Mutating a minibinder against a Limosilactobacillus fermentum protein

The target is an NAD(P)-binding domain-containing protein from Limosilactobacillus fermentum.

Target sequence: MKGKMVIKMQVRIIGGEKLVAPVAQALTEQGAAVTTTADFSGTLAPETTLVWLPNPLDPVGDLVADLVALVDRSPAPKRIVMHGVPGTADDASPEQVGAWFQTAGTSLVMEHLYAVKMIDELEHPYVIVRTPPVTGRGGNVKGEGEPIQQATVGQEETVALITTAVTTEQYVNQSVGLG

Starting binder: MLTDEELVELGFRLLIADDKDSPRVRALIEKFGLDPDAVSVDEAFERVMAALPDDFEKPRARFEAFRARREARRAR

Modelled complex:
């Protein structure tokens, strides 16, 4: 046994969508202690990274109030990571986003923009990972203001980007896109 | 000329944006009948609030929650 305490990264994943299991697996393989819940119940253990993986069409503008309440009643999270959609970082028009998700694009973008900005206002380190539908293949990493160029992206690439957002400092306090 | 959804979108973007230079925000301001090079962010937002239908309780509550959070942040 090494003579120094090793602090295992604590991660709580909230969500019920298809990315939860592969993200949890990838983080567990990297040595994180991962718990998964469907809701914002309870409190966060100290120094927990909170990962929110909603379905894209969930009412995230309403649900973010629950995230805020969880954070407010808990010790400060180490980081908040959210899987979001294009259109919240000058990277796609509402019309493009609506076409990609087959829904009312202005409404979808507005829901996510509100959620993203509420997370920003919490004053904890955060990362937003924006992707179009995760039903295809590939995707290139994009900064804020860089156009998303694919209507769909790959699950493997999305999981990798979310994992990077959790485990490294590369994108802290940024909104990073894939596509 | 803005739809109700566009009016709410403009309100959100004005409330949370640091400036009016975004192409989307400028286009919405122009469609609203204001000059994006002359109107201030605060004035444009006040015009949006005045135009917002009275029964739009959810957008109003969200604007209020965001402002309260920002004020608490800045007071620290």

Every structure and binding outcome here is computed rather than measured.

The first mutant changes binder Ile16 to Leu and Ala65 to Val. Ile16, in helix 1, rests against target Leu113 and Lys117, while Ala65, in helix 4, grazes target Tyr114 and Met118. Does the pair raise predicted binding?

It does, greatly, and this becomes the working design. Both positions keep their partners, while binder Arg24 gains a salt bridge to target Glu95. A better nonpolar fit is plausible, but neither mutation can be credited alone.

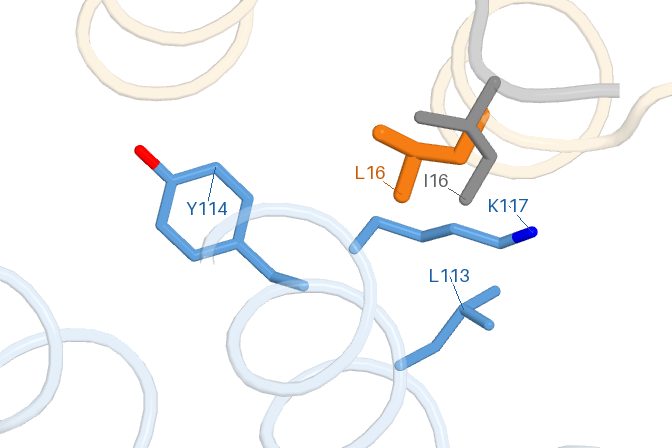
Ile16 to Leu, with the old side chain gray, the new one orange, and target Leu113, Tyr114 and Lys117 blue. The close-ups each come from a single predicted structure, whose polar contacts are dashed; only those that persist from model to model count as bonds in the text.

In helix 4, Lys58 forms a salt bridge with target Asp62, Val65 brushes target Tyr114 and Met118, and Phe66 lies against target Lys117, Met118 and Glu121. Would Lys58 to Tyr, Val65 to Phe and Phe66 to Ile disrupt binding?

Yes, predicted binding falls sharply. The bridge disappears, and Phe65 and Ile66 both settle against target Tyr114. Vacating Phe66's patch may be part of the cost.

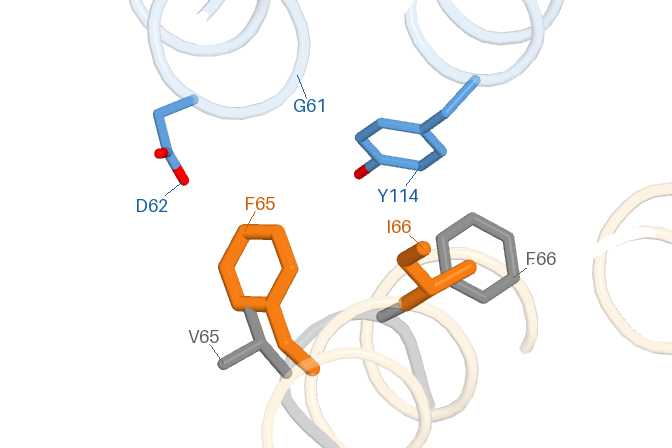
Phe66 to Ile and Val65 to Phe, old binder overlaid on the new pose, with target Gly61, Asp62 and Tyr114.

Binder Glu9, in helix 1, contacts target Thr106 and Met110, Leu16 meets target Leu113 and Lys117, and Arg69, in helix 4, pairs with target Asp72. Do Glu9 to Tyr, Leu16 to Gln and Arg69 to Asn make a better binder?

No, it is predicted to bind far worse. Tyr9 finds a broad nonpolar patch, but Gln16 makes only glancing contact and Asn69 loses the salt bridge, losses that probably outweigh the gain.

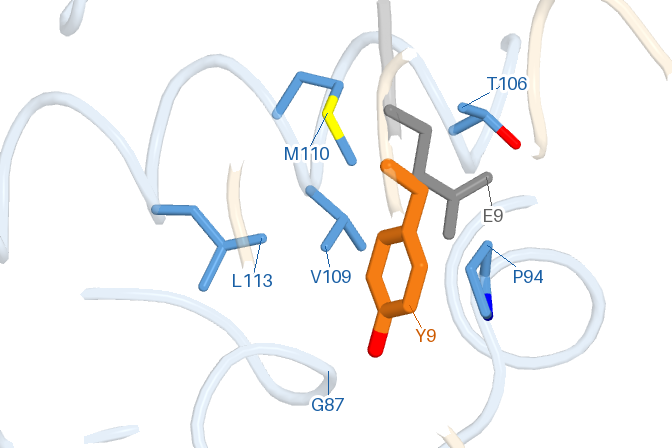
Glu9 to Tyr, with target Pro94, Thr106, Val109, Met110 and Leu113.

The next mutant takes Glu9 to Asp, beside target Thr106 and Met110, and Lys58 to His, at the bridge to target Asp62. Does this raise binding?

It doesn't; modelled binding drops steeply. Both replacements are shorter and seem to lack reach: Asp9 only skims target Met110, and His58 scarcely meets target Asp62.

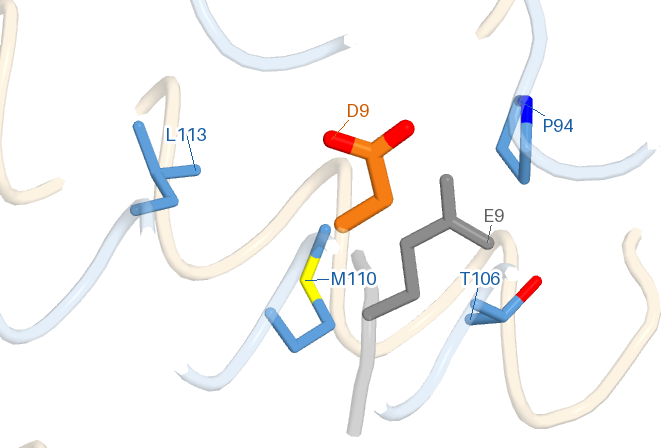
Glu9 to Asp, with target Pro94, Thr106, Met110 and Leu113.

Binder Arg62, in helix 4, lies against target Gly61 and Tyr114 and bridges to Asp62 and Glu111. The binder's terminal Arg76 grazes target Glu123. Would Arg62 to Tyr and Arg76 to His disrupt binding?

Yes, severely, in the prediction. The binder cannot be placed reliably, so contacts offer no explanation.

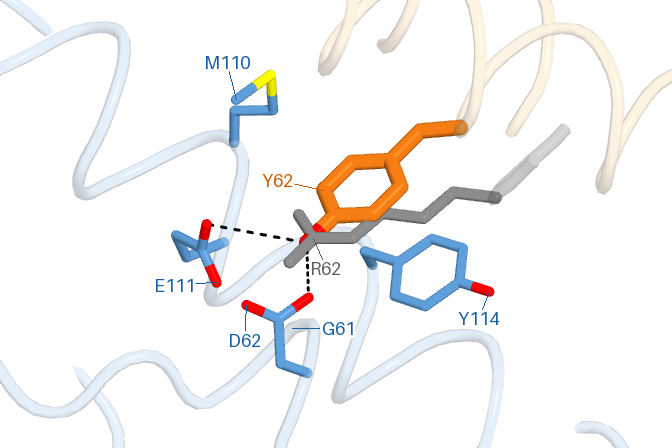
Arg62 to Tyr, with target Gly61, Asp62, Glu111 and Tyr114.

Binder Arg13, in helix 1, lightly touches the target around Met110. In helix 4, Arg69 bridges to target Asp72, and Arg73 to target Glu121 and Glu123. Do Arg13 to Leu, Arg69 to Leu and Arg73 to Asn improve binding?

No, computed binding is much weaker. Leu13 has no lasting partner, Leu69 meets target Met118 and Glu121, and Asn73 hydrogen-bonds to that glutamate's backbone. These neutral contacts apparently cannot replace charge pairing on an acidic surface.

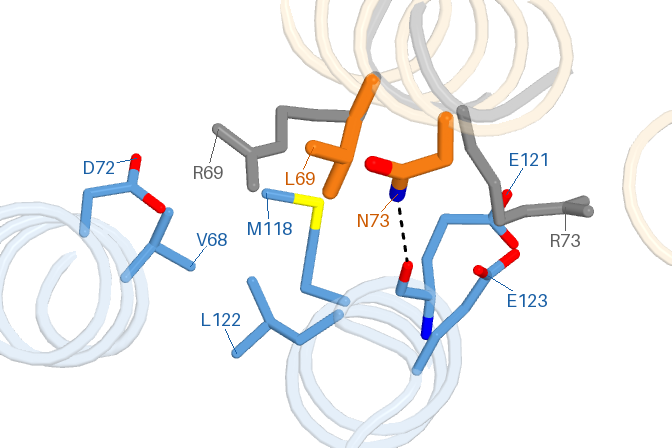
Arg69 to Leu and Arg73 to Asn, with target Asp72, Met118, Glu121 and Glu123.

Binder Arg24, in helix 2, touches target Pro94 and pairs with Glu95, while binder Arg62 pairs with target Asp62 and Glu111. Do Arg24 to Glu and Arg62 to Gln raise binding?

They don't; they lower predicted binding greatly. Gln62 still touches target Tyr114 but forms no salt bridges, and Glu24 sits near target Asp90, where like charges probably repel.

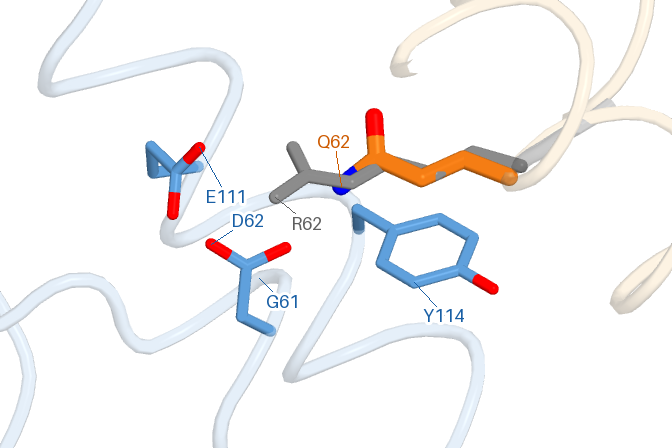
Arg62 to Gln, with target Gly61, Asp62, Glu111 and Tyr114.

Binder Phe12, in helix 1, presses against target Met110 and Tyr114, and Val65 skims target Tyr114 and Met118. Would Phe12 to Leu and Val65 to Ile disrupt binding?

Yes, predicted binding falls. Ile65 remains peripheral, and Leu12 keeps the old partners and adds target Leu113. The contacts don't explain the decline, though a flat ring may fit here better.

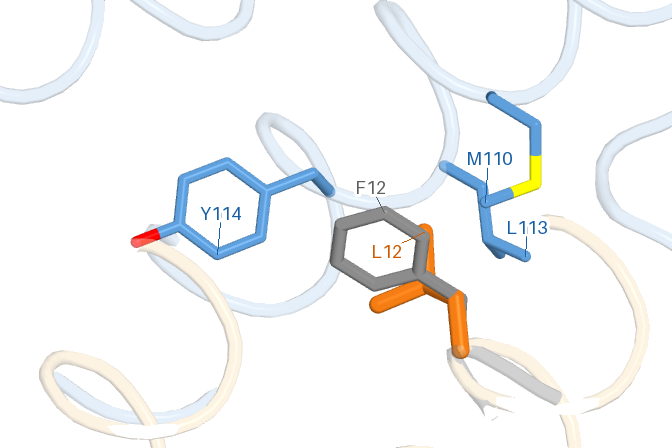
Phe12 to Leu, with target Met110, Leu113 and Tyr114.

Now take Leu16 to Phe, beside target Leu113 and Lys117; Phe66 to Leu, over target Lys117, Met118 and Glu121; and Arg73 to Trp, at the bridges to target Glu121 and Glu123. Does this mutant bind better?

No, it is expected to bind far worse. Phe16 keeps the same neighbours, Leu66 trades target Glu121 for Tyr114, and Trp73 leans on target Glu123. The salt bridges from binder positions 24, 69 and 73 vanish, which likely contributes.

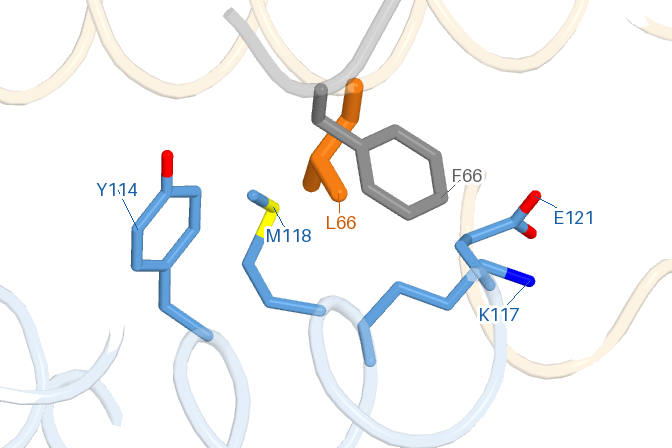
Phe66 to Leu, with target Tyr114, Lys117, Met118 and Glu121.

Binder Arg62 contacts target Gly61 and Tyr114 and pairs with Asp62 and Glu111. Does Arg62 to His, alone, raise binding?

It does in the prediction, and this becomes the working design. His62 gives up the salt bridges yet stays against target Gly61 and Tyr114, with a backbone hydrogen bond to the latter. A compact ring may suit this spot better than a long, charged chain.

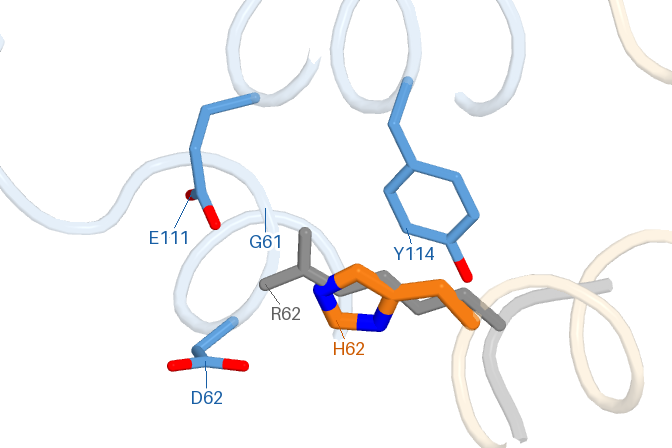
Arg62 to His, with target Gly61, Asp62, Glu111 and Tyr114.

Late in helix 4, Arg70 rests on target Glu121, while Arg73 bridges to that residue and touches target Glu123. Would Arg70 to Leu and Arg73 to Glu disrupt binding?

Yes, modelled binding suffers badly. The binder shifts, leaving Leu70 just brushing target Tyr114 and Glu73 against target Met118. The target's glutamates probably repel the new negative charge.

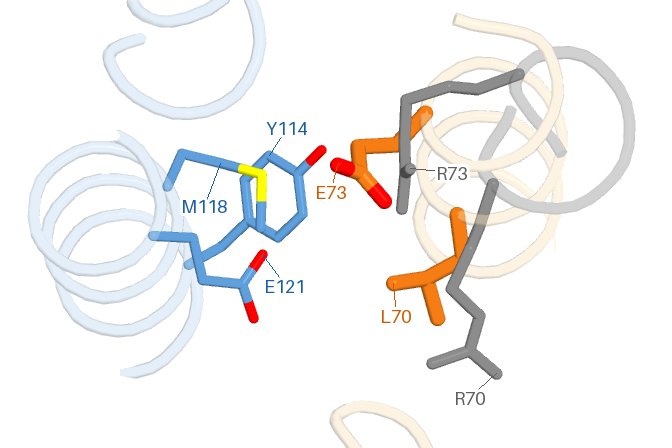
Arg73 to Glu and Arg70 to Leu, old binder overlaid on the new pose, with target Tyr114, Met118 and Glu121.

Binder Phe12 sits against target Met110 and Tyr114, whereas Ala61 and Glu64, in binder helix 4, make no consistent target contact. Do Phe12 to Tyr, Ala61 to Arg and Glu64 to Ala improve binding?

Yes, predicted binding goes up, and all three join the working design. Tyr12 keeps the ring's partners, Ala64 stays out of contact, and Arg61 takes over from Lys58 in pairing with target Asp62. Binder His62 gains a hydrogen bond to the backbone of target Gly61. These polar contacts may help, but no mutation is isolated.

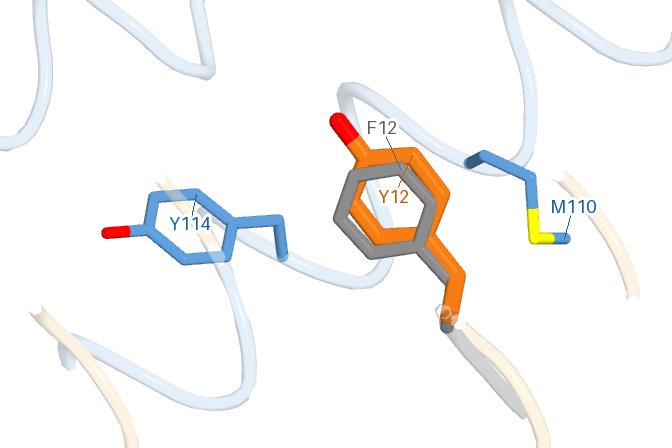
Phe12 to Tyr, with target Met110 and Tyr114.

Binder Tyr12 now lies against target Met110 and Tyr114. Does Tyr12 to Leu raise binding?

It doesn't; computed binding drops sharply. Leu12 touches the same residues, but binder Leu16 loses contact with target Tyr114. Together with the earlier Leu12 mutant, this suggests that the site prefers a broad aromatic face.

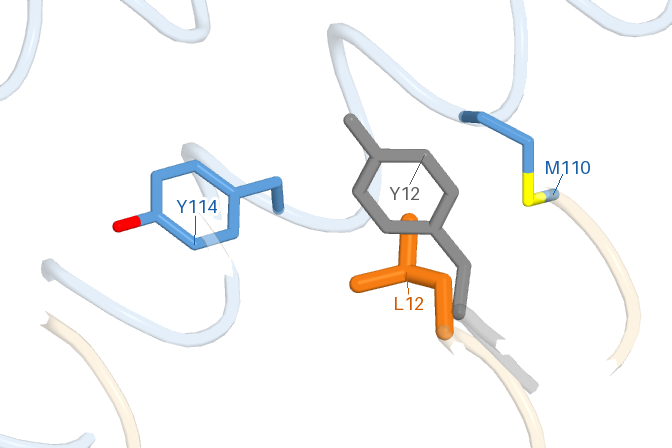
Tyr12 to Leu, with target Met110 and Tyr114.

Binder Leu16 contacts target Leu113, Tyr114 and Lys117; Arg24 meets target Pro94 and Glu95; and Phe66 covers target Lys117, Met118 and Glu121. Would Leu16 to Gln, Arg24 to Leu and Phe66 to Asn disrupt binding?

Yes, predicted binding is far weaker. Gln16 loses target Tyr114, Leu24 finds no stable partner, and Asn66 only skims the surface. Lost nonpolar packing and a lost salt bridge may both contribute.

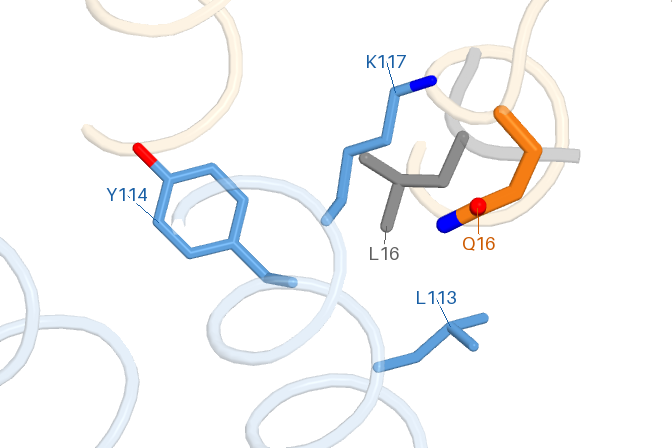
Leu16 to Gln, with target Leu113, Tyr114 and Lys117.

Binder His62 nestles against target Gly61 and Tyr114, with hydrogen bonds to both and to target Asp62. Does His62 to Trp make a better binder?

No, it is predicted to bind far worse. Trp62 keeps those neighbours and adds target Glu111, but loses the hydrogen bonds to Gly61 and Tyr114. Binder Glu9 and Arg13 also let go of target Met110, so the bulkier ring may be nudging helix 1 away.

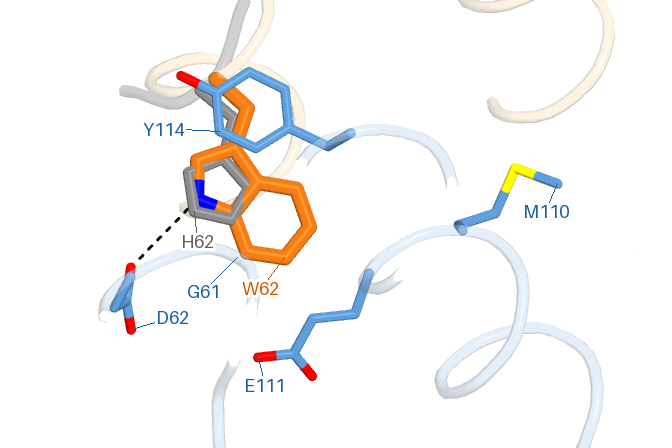
His62 to Trp, with target Gly61, Asp62, Met110, Glu111 and Tyr114.

The best design overall carries Phe12 to Tyr, Ile16 to Leu, Ala61 to Arg, Arg62 to His, Glu64 to Ala and Ala65 to Val. It is predicted to bind far better than the start, with a confidently modelled interface.

Final binder: MLTDEELVELGYRLLLADDKDSPRVRALIEKFGLDPDAVSVDEAFERVMAALPDDFEKPRRHFAVFRARREARRAR

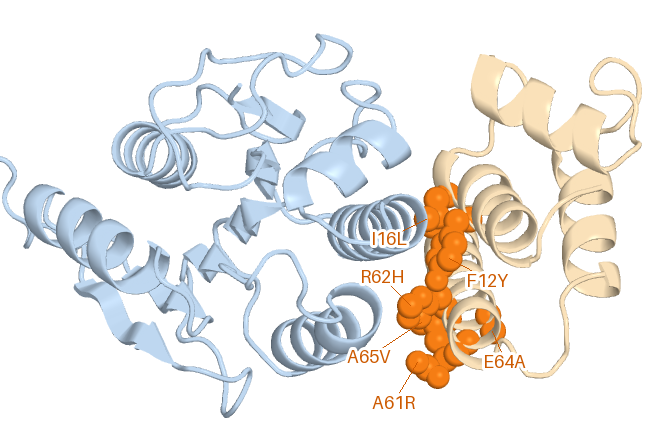
The final complex, with the target pale blue, the binder pale orange, and side chains that differ from the start as orange spheres.

The predictions favor a binder that covers the target helix from Met110 to Glu121 with an aromatic ring at binder position 12, leucine at 16 and phenylalanine at 66, with valine alongside at 65. At binder position 62 they favor compact, hydrogen-bonding histidine over arginine or tryptophan.

Around that core, they favor binder Glu9 reaching target Thr106 and Met110, and positive side chains facing the target's acids: Arg24 at Glu95, Lys58 at Glu111, Arg61 at Asp62, Arg69 at Asp72, and Arg70, Arg73 and Arg76 near Glu121 and Glu123. They disfavor leucine at binder position 12, bulky rings at 62, polar replacements at 16 and 66, and neutral or acidic replacements for those positive residues. Only positions 12 and 62 are tested alone, so the other preferences are inferred from combined mutations.